The target is a DUF3127 domain-containing protein from the Bacteroidota/Chlorobiota group.

Target sequence: MANAFDITGTIQAIMDTTQVTDTFKKREFVLEIADGNYPQSIKFQVTQDRTALLDNYKLGNQVKVTFNLKGRQFQRKDGTVDYWLNLECWRIESVQAGGPDTGTTDYSQIQPAVAGNISDDLEDLPF

Starting minibinder sequence: GSFRERLLRRVERAIDRMMREQGFERRPSRERRRLRRELVEYFEWMIDNFLQNRDIDFVISLYLEMAEEFPEVNFNPVARVFFDGLERYQ

Computed backbone of the complex, before any changes:
Amino acid sequence: MANAFDITGTIQAIMDTTQVTDTFKKREFVLEIADGNYPQSIKFQVTQDRTALLDNYKLGNQVKVTFNLKGRQFQRKDGTVDYWLNLECWRIESVQAGGPDTGTTDYSQIQPAVAGNISDDLEDLPF
Amino acid sequence: GSFRERLLRRVERAIDRMMREQGFERRPSRERRRLRRELVEYFEWMIDNFLQNRDIDFVISLYLEMAEEFPEVNFNPVARVFFDGLERYQ
């Protein structure tokens, strides 16, 4: 999608939900994102019903967030030009532990493979 | 008559009501006039930004920054008038 992105990071901060109007609420949170020797602390926003997504998470959780880039050029009160940026998050998922060895299948237990009675324990199979 | 002028007048009346109800009329006259002028200028600026791009999420961000600058003010009654006016504009 042209303006939809995702990134994985560690929740560093979760702010309180702000009820801005009778019909609009927002909530901010911060991810720490690895960037070599210089991790980045990036603020994201959720709005409306999505403010509740953060109820399922705590500081230190590793998550993948999906978001849109929102931005506007505007004139500040002193007449200078400035740029607004908002990372509007609409999906949060826990990072899955373990590798993606599905496949294989690891059918290690199935090596068993063999066939038969001992083979195929699929608990560790991925898609 | 324009939408801008009508909304600004409604917001000004709401600011005046808010300042009376929250005890700001007991302050020195110069201080009251300065506060009122700053608030009217902030809301005028926010209206102008809304009219340029009609993005209410952005205007909400401007409003929240303003509200942090004046922590002694409860903006709820003024914000209700202001955002109701913006939402009715099409």
């Amino acid at each position: 999608m042209a303006n939809a992105f995702d990134i994985t990071g560690t929740i560093q901060a979760i702010m309180d939900t702000t009820q801005v109007t009778d019909t609009f609420k927002k909530r901010e949170f911060v991810l720490e994102i690895a960037d070599g020797n210089y991790p980045q602390s990036i603020k994201f926003q959720v709005t409306q019903d999505r403010t509740a997504l953060l109820d399922n998470y705590k500081l230190g959780n590793q998550v993948k967030v999906t978001f849109n880039l929102k931005g506007r050029q505007f004139q500040r009160k002193d007449g200078t030009v400035d740029y607004w940026l908002n990372l509007e998050c609409w999906r949060i998922e826990s990072v899955q532990a373990g590798g993606p060895d599905t496949g294989t299948t690891d059918y290690s237990q199935i090596q068993p493979a063999v066939a038969g009675n001992i083979s195929d324990d699929l608990e560790d199979l991925p898609f | 008559g324009s939408f801008r002028e009508r909304l600004l007048r409604r917001v000004e009346r709401a600011i005046d009501r808010m300042m009376r109800e929250q005890g700001f009329e007991r302050r020195p006259s110069r201080e009251r006039r300065r506060l009122r002028r700053e608030l009217v200028e902030y809301f005028e600026w926010m209206i102008d930004n809304f009219l340029q791009n009609r993005d209410i999420d952005f205007v909400i961000s401007l409003y929240l920054e303003m509200a942090e600058e004046f922590p002694e003010v409860n903006f709820n009654p003024v914000a209700r008038v202001f955002f109701d006016g913006l939402e009715r504009y099409q």

All structures and binding effects described here are computed predictions, not experimental measurements.

The first design makes D57S, and its predicted binding is about equal to that of the starting binder, which is the reference until something beats it. Asp57, on the binder's helix 3, forms a salt bridge with target Lys70, while serine only grazes the target's Phe24, Lys70 and Trp84. That salt bridge seems dispensable here, but a tie is not carried forward.

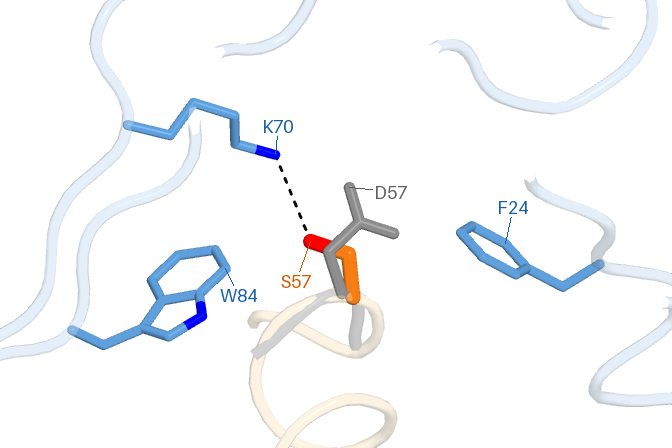
D57S near target Phe24, Lys70 and Trp84, with the old binder laid onto the new pose, the old side chain gray, the new one orange and target residues blue. These views use one predicted model apiece and draw its polar contacts as dashes; the discussion ignores those that don't recur across predictions.

With D55N and L64I together, predicted affinity comes out behind the reference. Binder Asp55, in the loop before helix 3, lies against target Arg72 and pairs with its charge, while binder Leu64 rests on target Val20 and Lys26. The variant cannot be placed reliably on the target. Either the lost charge or the β-branched isoleucine in a helix could be responsible.

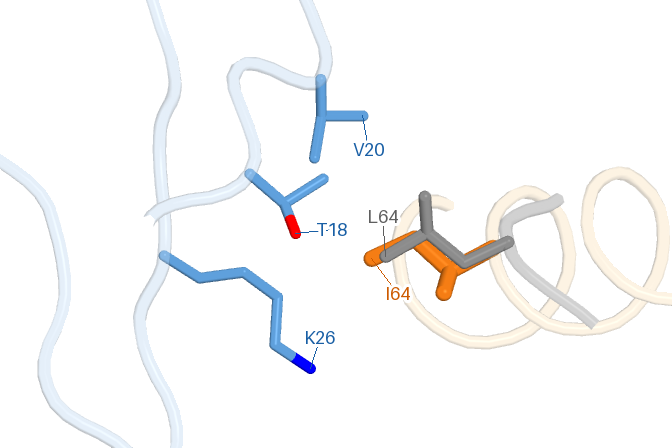
L64I with target Thr18, Val20 and Lys26.

If L62A is made, the binder is expected to bind worse. Leu62 on helix 3 makes only glancing contact with target Phe74, and the alanine design has no dependable binding mode. So light a contact hardly explains the loss, though the leucine may also support the binder's own helix packing.

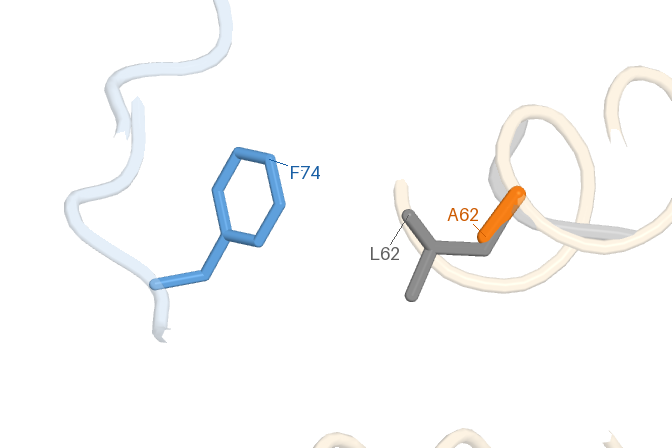
L62A beside target Phe74, with the variant laid onto the earlier design's pose.

The F58Y design is judged far worse than the reference in predicted binding. Binder Phe58 nestles among the target's Arg72, Phe74 and Trp84, and with tyrosine the placement of the binder becomes uncertain. The only addition is a hydroxyl, so my reading is that this largely nonpolar site has no room for a longer side chain or no partner for a polar tip.

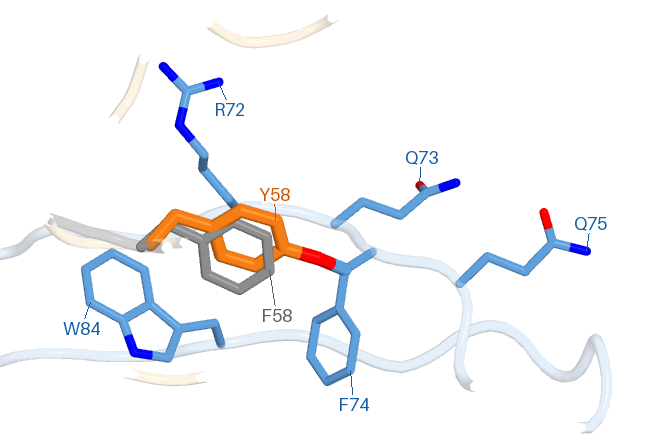
F58Y among target Arg72, Gln73, Phe74, Gln75 and Trp84.

For S61L, modelled affinity falls far behind the reference. Binder Ser61 sits against target Trp84 and hydrogen bonds to it. No trustworthy complex emerges with leucine, which cannot make that side-chain bond and is much bulkier. Despite its aromatic neighbour, this position probably needs a compact polar residue.

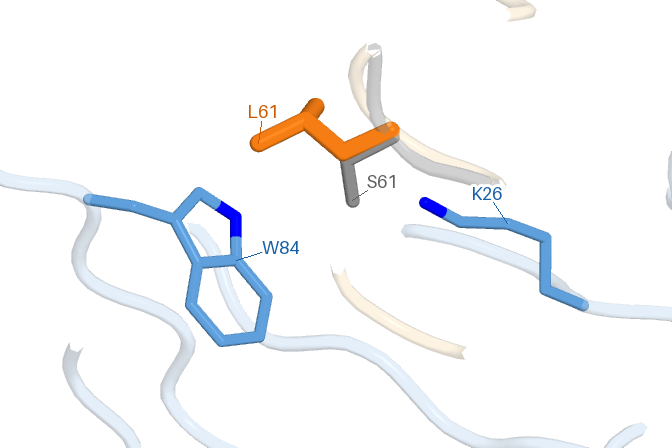
S61L near target Lys26 and Trp84, with the variant laid onto the earlier design's pose.

Make W45L and the binder is predicted to bind about equally well. Trp45 on helix 2 lies across target Phe74, Arg76 and Lys77 and hydrogen bonds to the backbone of Gln75, whereas leucine merely brushes Gln75. Elsewhere, binder Glu38 replaces Glu41 as the partner of target Lys77, and binder Leu64 leaves target Lys26. New salt bridges also join binder Asp55 to target Lys70 and binder Glu65 to target Arg76, which may offset the missing ring.

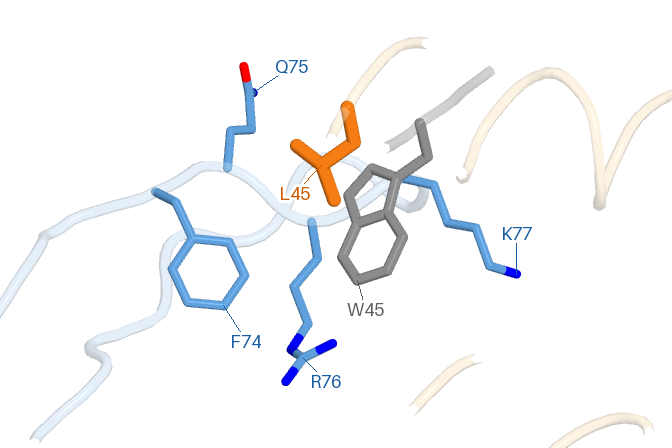
W45L with target Phe74, Gln75, Arg76 and Lys77.

Compared with the reference, R88A gives roughly equivalent computed binding. Neither arginine nor alanine at this helix 4 position keeps a steady contact with the target. Binder Leu62 settles against target Phe74 in the variant, with no evident benefit.

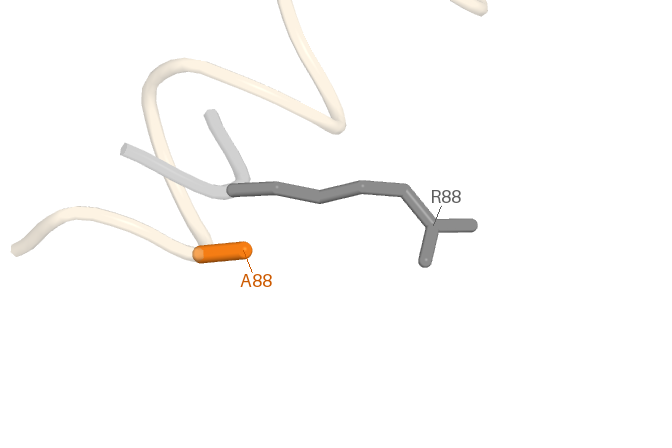
R88A, with no target residue close enough to be drawn.

Combining D55N and D57E puts predicted affinity behind the reference. The two binder aspartates form salt bridges with target Arg72 and Lys70 respectively, and the variant's position on the target is unresolved. Both designs containing D55N lose ground, which casts suspicion on neutralizing Asp55, but neither separates it from its companion substitution.

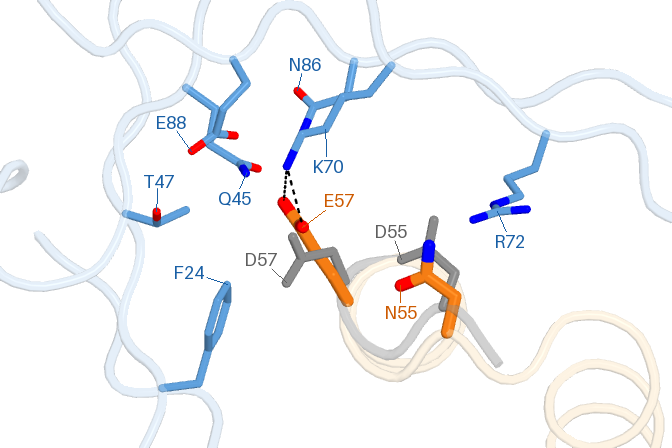
D55N and D57E with target residues including Lys70, Arg72, Asn86 and Glu88.

With M46L, the binder is expected to hold the target about as well as before. This helix 2 position has no lasting target contact with either side chain, and the swap preserves its hydrophobic character. Binder Leu62 again moves against target Phe74, and again the reference stands.

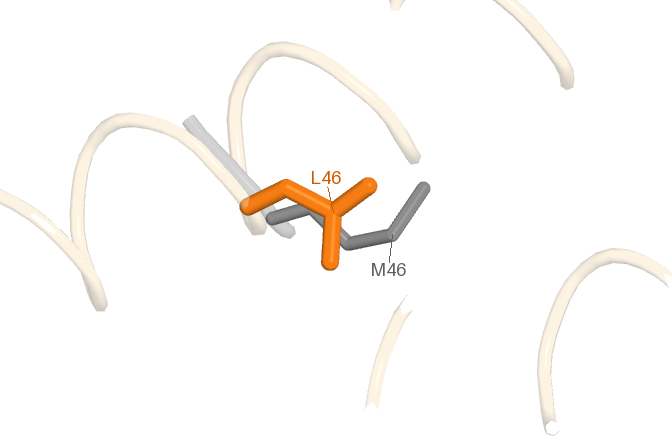
M46L, with no target residue near enough to show.

The design carrying N49S and F58Y is judged far worse in modelled binding. Binder Asn49 only skims target Phe74 and Gln75, while binder Phe58 is seated against target Arg72, Phe74 and Trp84. The variant yields no reliable arrangement to inspect. F58Y alone already produces a large loss, so the effect of N49S cannot be read from this pair.

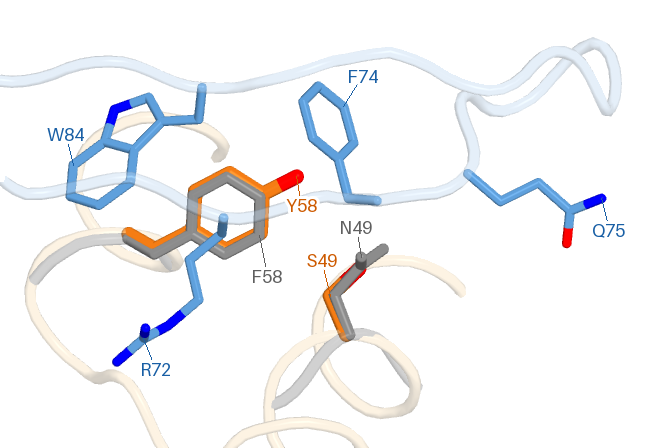
N49S and F58Y near target Arg72, Phe74, Gln75 and Trp84, with the variant laid onto the earlier design's pose.

The predicted affinity of D55P trails the reference. Proline removes the carboxylate that pairs with target Arg72, and the binder no longer docks in a well-defined way. This fits the idea that the loop needs its negative charge, although proline could also distort the backbone.

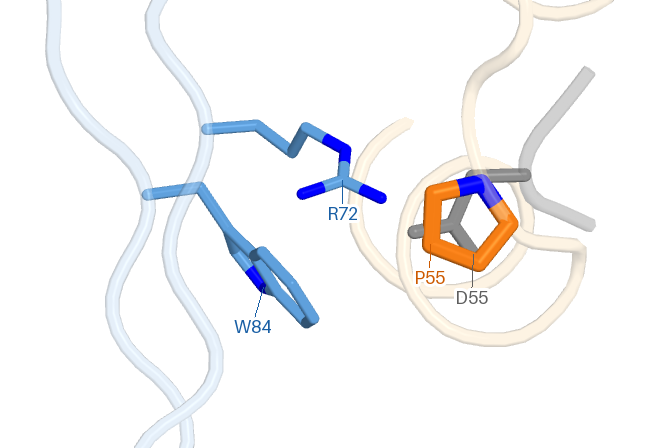
D55P with target Arg72 and Trp84.

If W45D and Y63R are both made, binding is predicted to be far worse. Binder Trp45 covers target Phe74, Arg76 and Lys77, and binder Tyr63 leans on target Val20. With both rings replaced by charged groups, no convincing complex is found. Since leucine is tolerated at position 45, the trouble may be a complete loss of nonpolar surface there, a charge beside target Val20, or both.

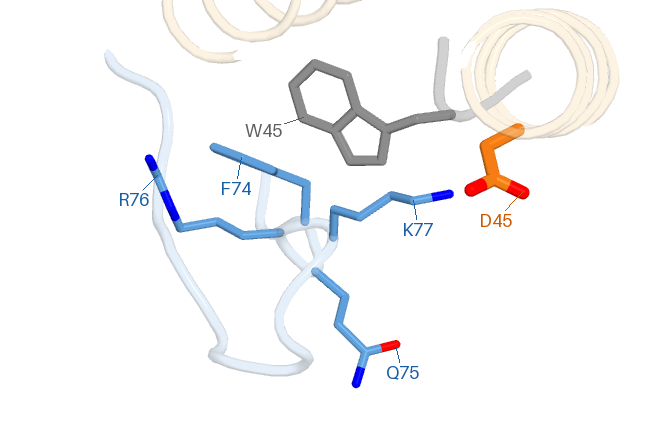
W45D with target Phe74, Gln75, Arg76 and Lys77.

Set against the reference, R80H is judged about equivalent in predicted binding. Arg80 on helix 4 forms a salt bridge with target Asp22, and histidine hydrogen bonds to the same residue. A polar contact appears to be enough here.

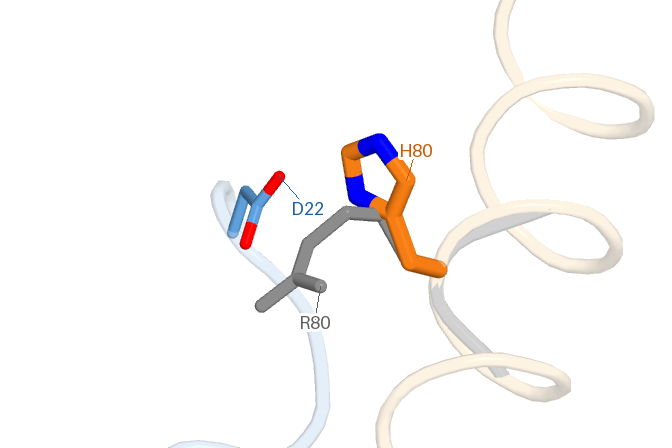
R80H beside target Asp22, with the old binder laid onto the new pose.

With Y42N and N53T, both on helix 2, computed affinity comes out ahead, and this design becomes the reference. Where Tyr42 rests against target Lys77, Asn42 hydrogen bonds to it, and the lysine's salt bridge moves from binder Glu41 to Glu69. Thr53 lies against target Arg72, as Asn53 does. The visible change is around Lys77, whose charged tip suits polar partners, but neither substitution is tested alone, so the credit belongs to the pair.

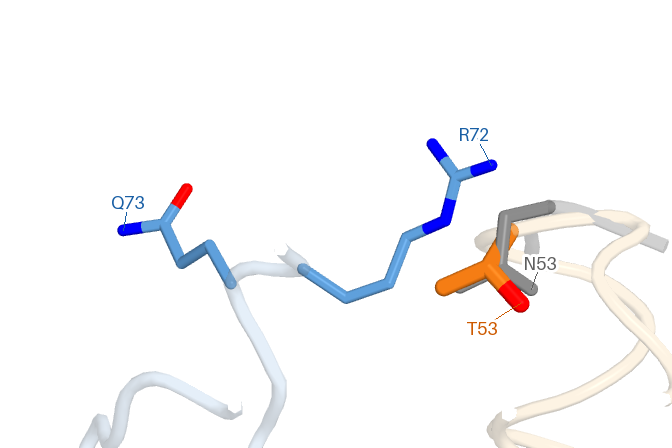
N53T with target Arg72 and Gln73.

Add S61D and the binder is expected to bind better still, so this substitution joins Y42N and N53T in the reference. Aspartate keeps serine's hydrogen bond and close contact with target Trp84 and adds a salt bridge to target Lys26. Nearby, binder Asp55 pairs with target Lys70, binder Ile56 meets target Phe24, and binder Asp57 hydrogen bonds to target Gln48, while binder Ile60 and Leu64 leave target Val20. The likely advantage is that aspartate stays compact and polar, unlike leucine, while matching a neighbouring positive charge.

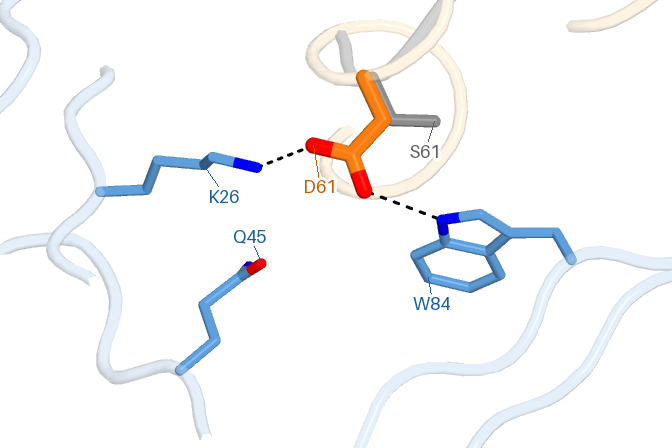
S61D with target Lys26, Gln45 and Trp84.

The design with D61A and E87N is judged far worse than this reference in predicted binding. Ala61 still touches target Trp84 but loses both the hydrogen bond to it and the salt bridge to target Lys26. On helix 4, Asn87 gives up the contact that Glu87 makes with target Phe24. The binder shifts, regaining target Val20 through Ile60 but losing the links from Asp57 to target Gln48 and from Leu64 to target Thr18. The other results at position 61 make D61A a plausible cause, though E87N may contribute.

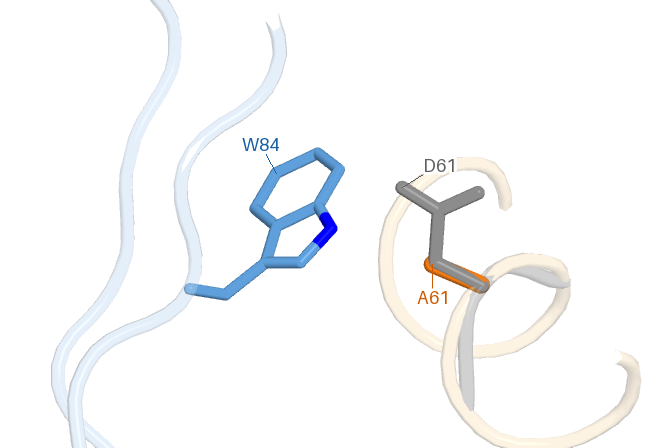
D61A beside target Trp84, with the old binder laid onto the new pose.

The modelled affinity of L64M comes out behind the reference. Leucine and methionine at this helix 3 position both lie against target Thr18 and Lys26, so the contacts do not explain the difference. The more flexible methionine may cost more to hold in place.

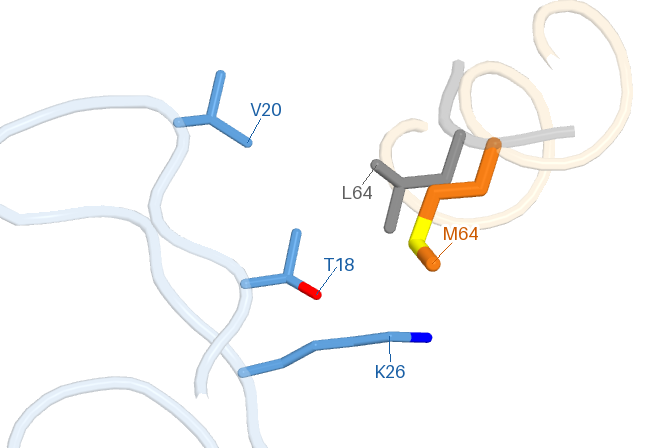
L64M with target Thr18, Val20 and Lys26.

If F58L is made, the binder is predicted to bind far better, and the substitution is kept. Leucine touches the same target residues as phenylalanine, namely Arg72, Phe74 and Trp84, and the gains appear on helix 2. Binder Asn49 now rests on target Phe74 and hydrogen bonds to the backbone of Gln75, while binder Gln52 bonds to the backbone of target Gln73. In exchange, binder Trp45 leaves target Phe74 and binder Glu65 loses its salt bridge to target Arg76. A smaller hydrophobic residue plausibly lets helix 2 settle against the target strand, which would also fit the poor showing of the larger tyrosine.

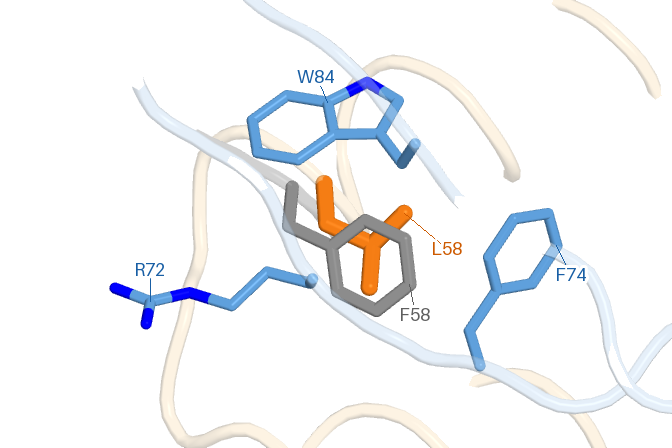
F58L with target Arg72, Phe74 and Trp84.

The best design overall carries Y42N, N53T, F58L and S61D. It is predicted to bind far better than the starting binder, and its interface is modelled with confidence.

Final sequence: GSFRERLLRRVERAIDRMMREQGFERRPSRERRRLRRELVENFEWMIDNFLQTRDIDLVIDLYLEMAEEFPEVNFNPVARVFFDGLERYQ

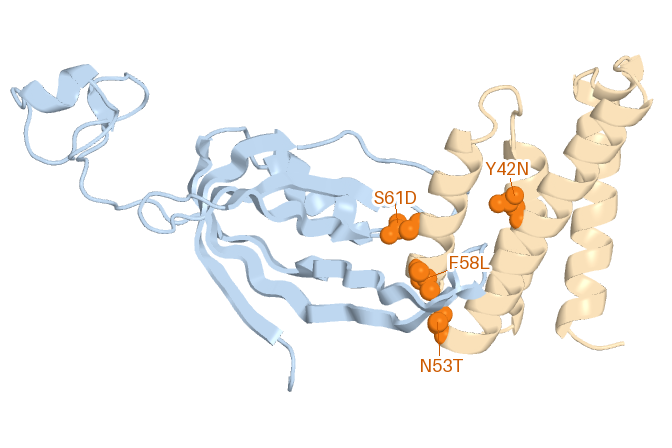
The whole final complex, with the target pale blue, the binder pale orange and the side chains that differ from the start as orange spheres.

Against this target, the predictions favor a binder that fits closely over the target's Phe74 and Trp84 and offers acidic partners to the basic residues around them. Binder positions 58 and 61 give the clearest evidence. Position 58 does best with a moderately sized hydrophobic side chain, leucine, and position 61 with aspartate, which engages target Lys26 and Trp84 together. The predictions also favor keeping binder Asp55 next to target Lys70 and Arg72, and leucine at positions 62 and 64.

On helix 2, the favored design pairs Asn42 with Thr53 and uses Trp45, Asn49 and Gln52 to hydrogen bond to the target's backbone. Binder Ile56, Ile60, Tyr63 and Phe83 supply nonpolar cover for the target's Val20 to Phe24 loop, though none is tested alone. There is some latitude at binder positions 45, 46, 57, 80 and 88, at least in the starting design. The substitutions to avoid are tyrosine at 58, leucine at 61, proline at 55, alanine at 62 and methionine at 64. With less certainty, because they come only in pairs, the predictions also argue against asparagine at 55, alanine at 61, and charged residues at 45 and 63 together.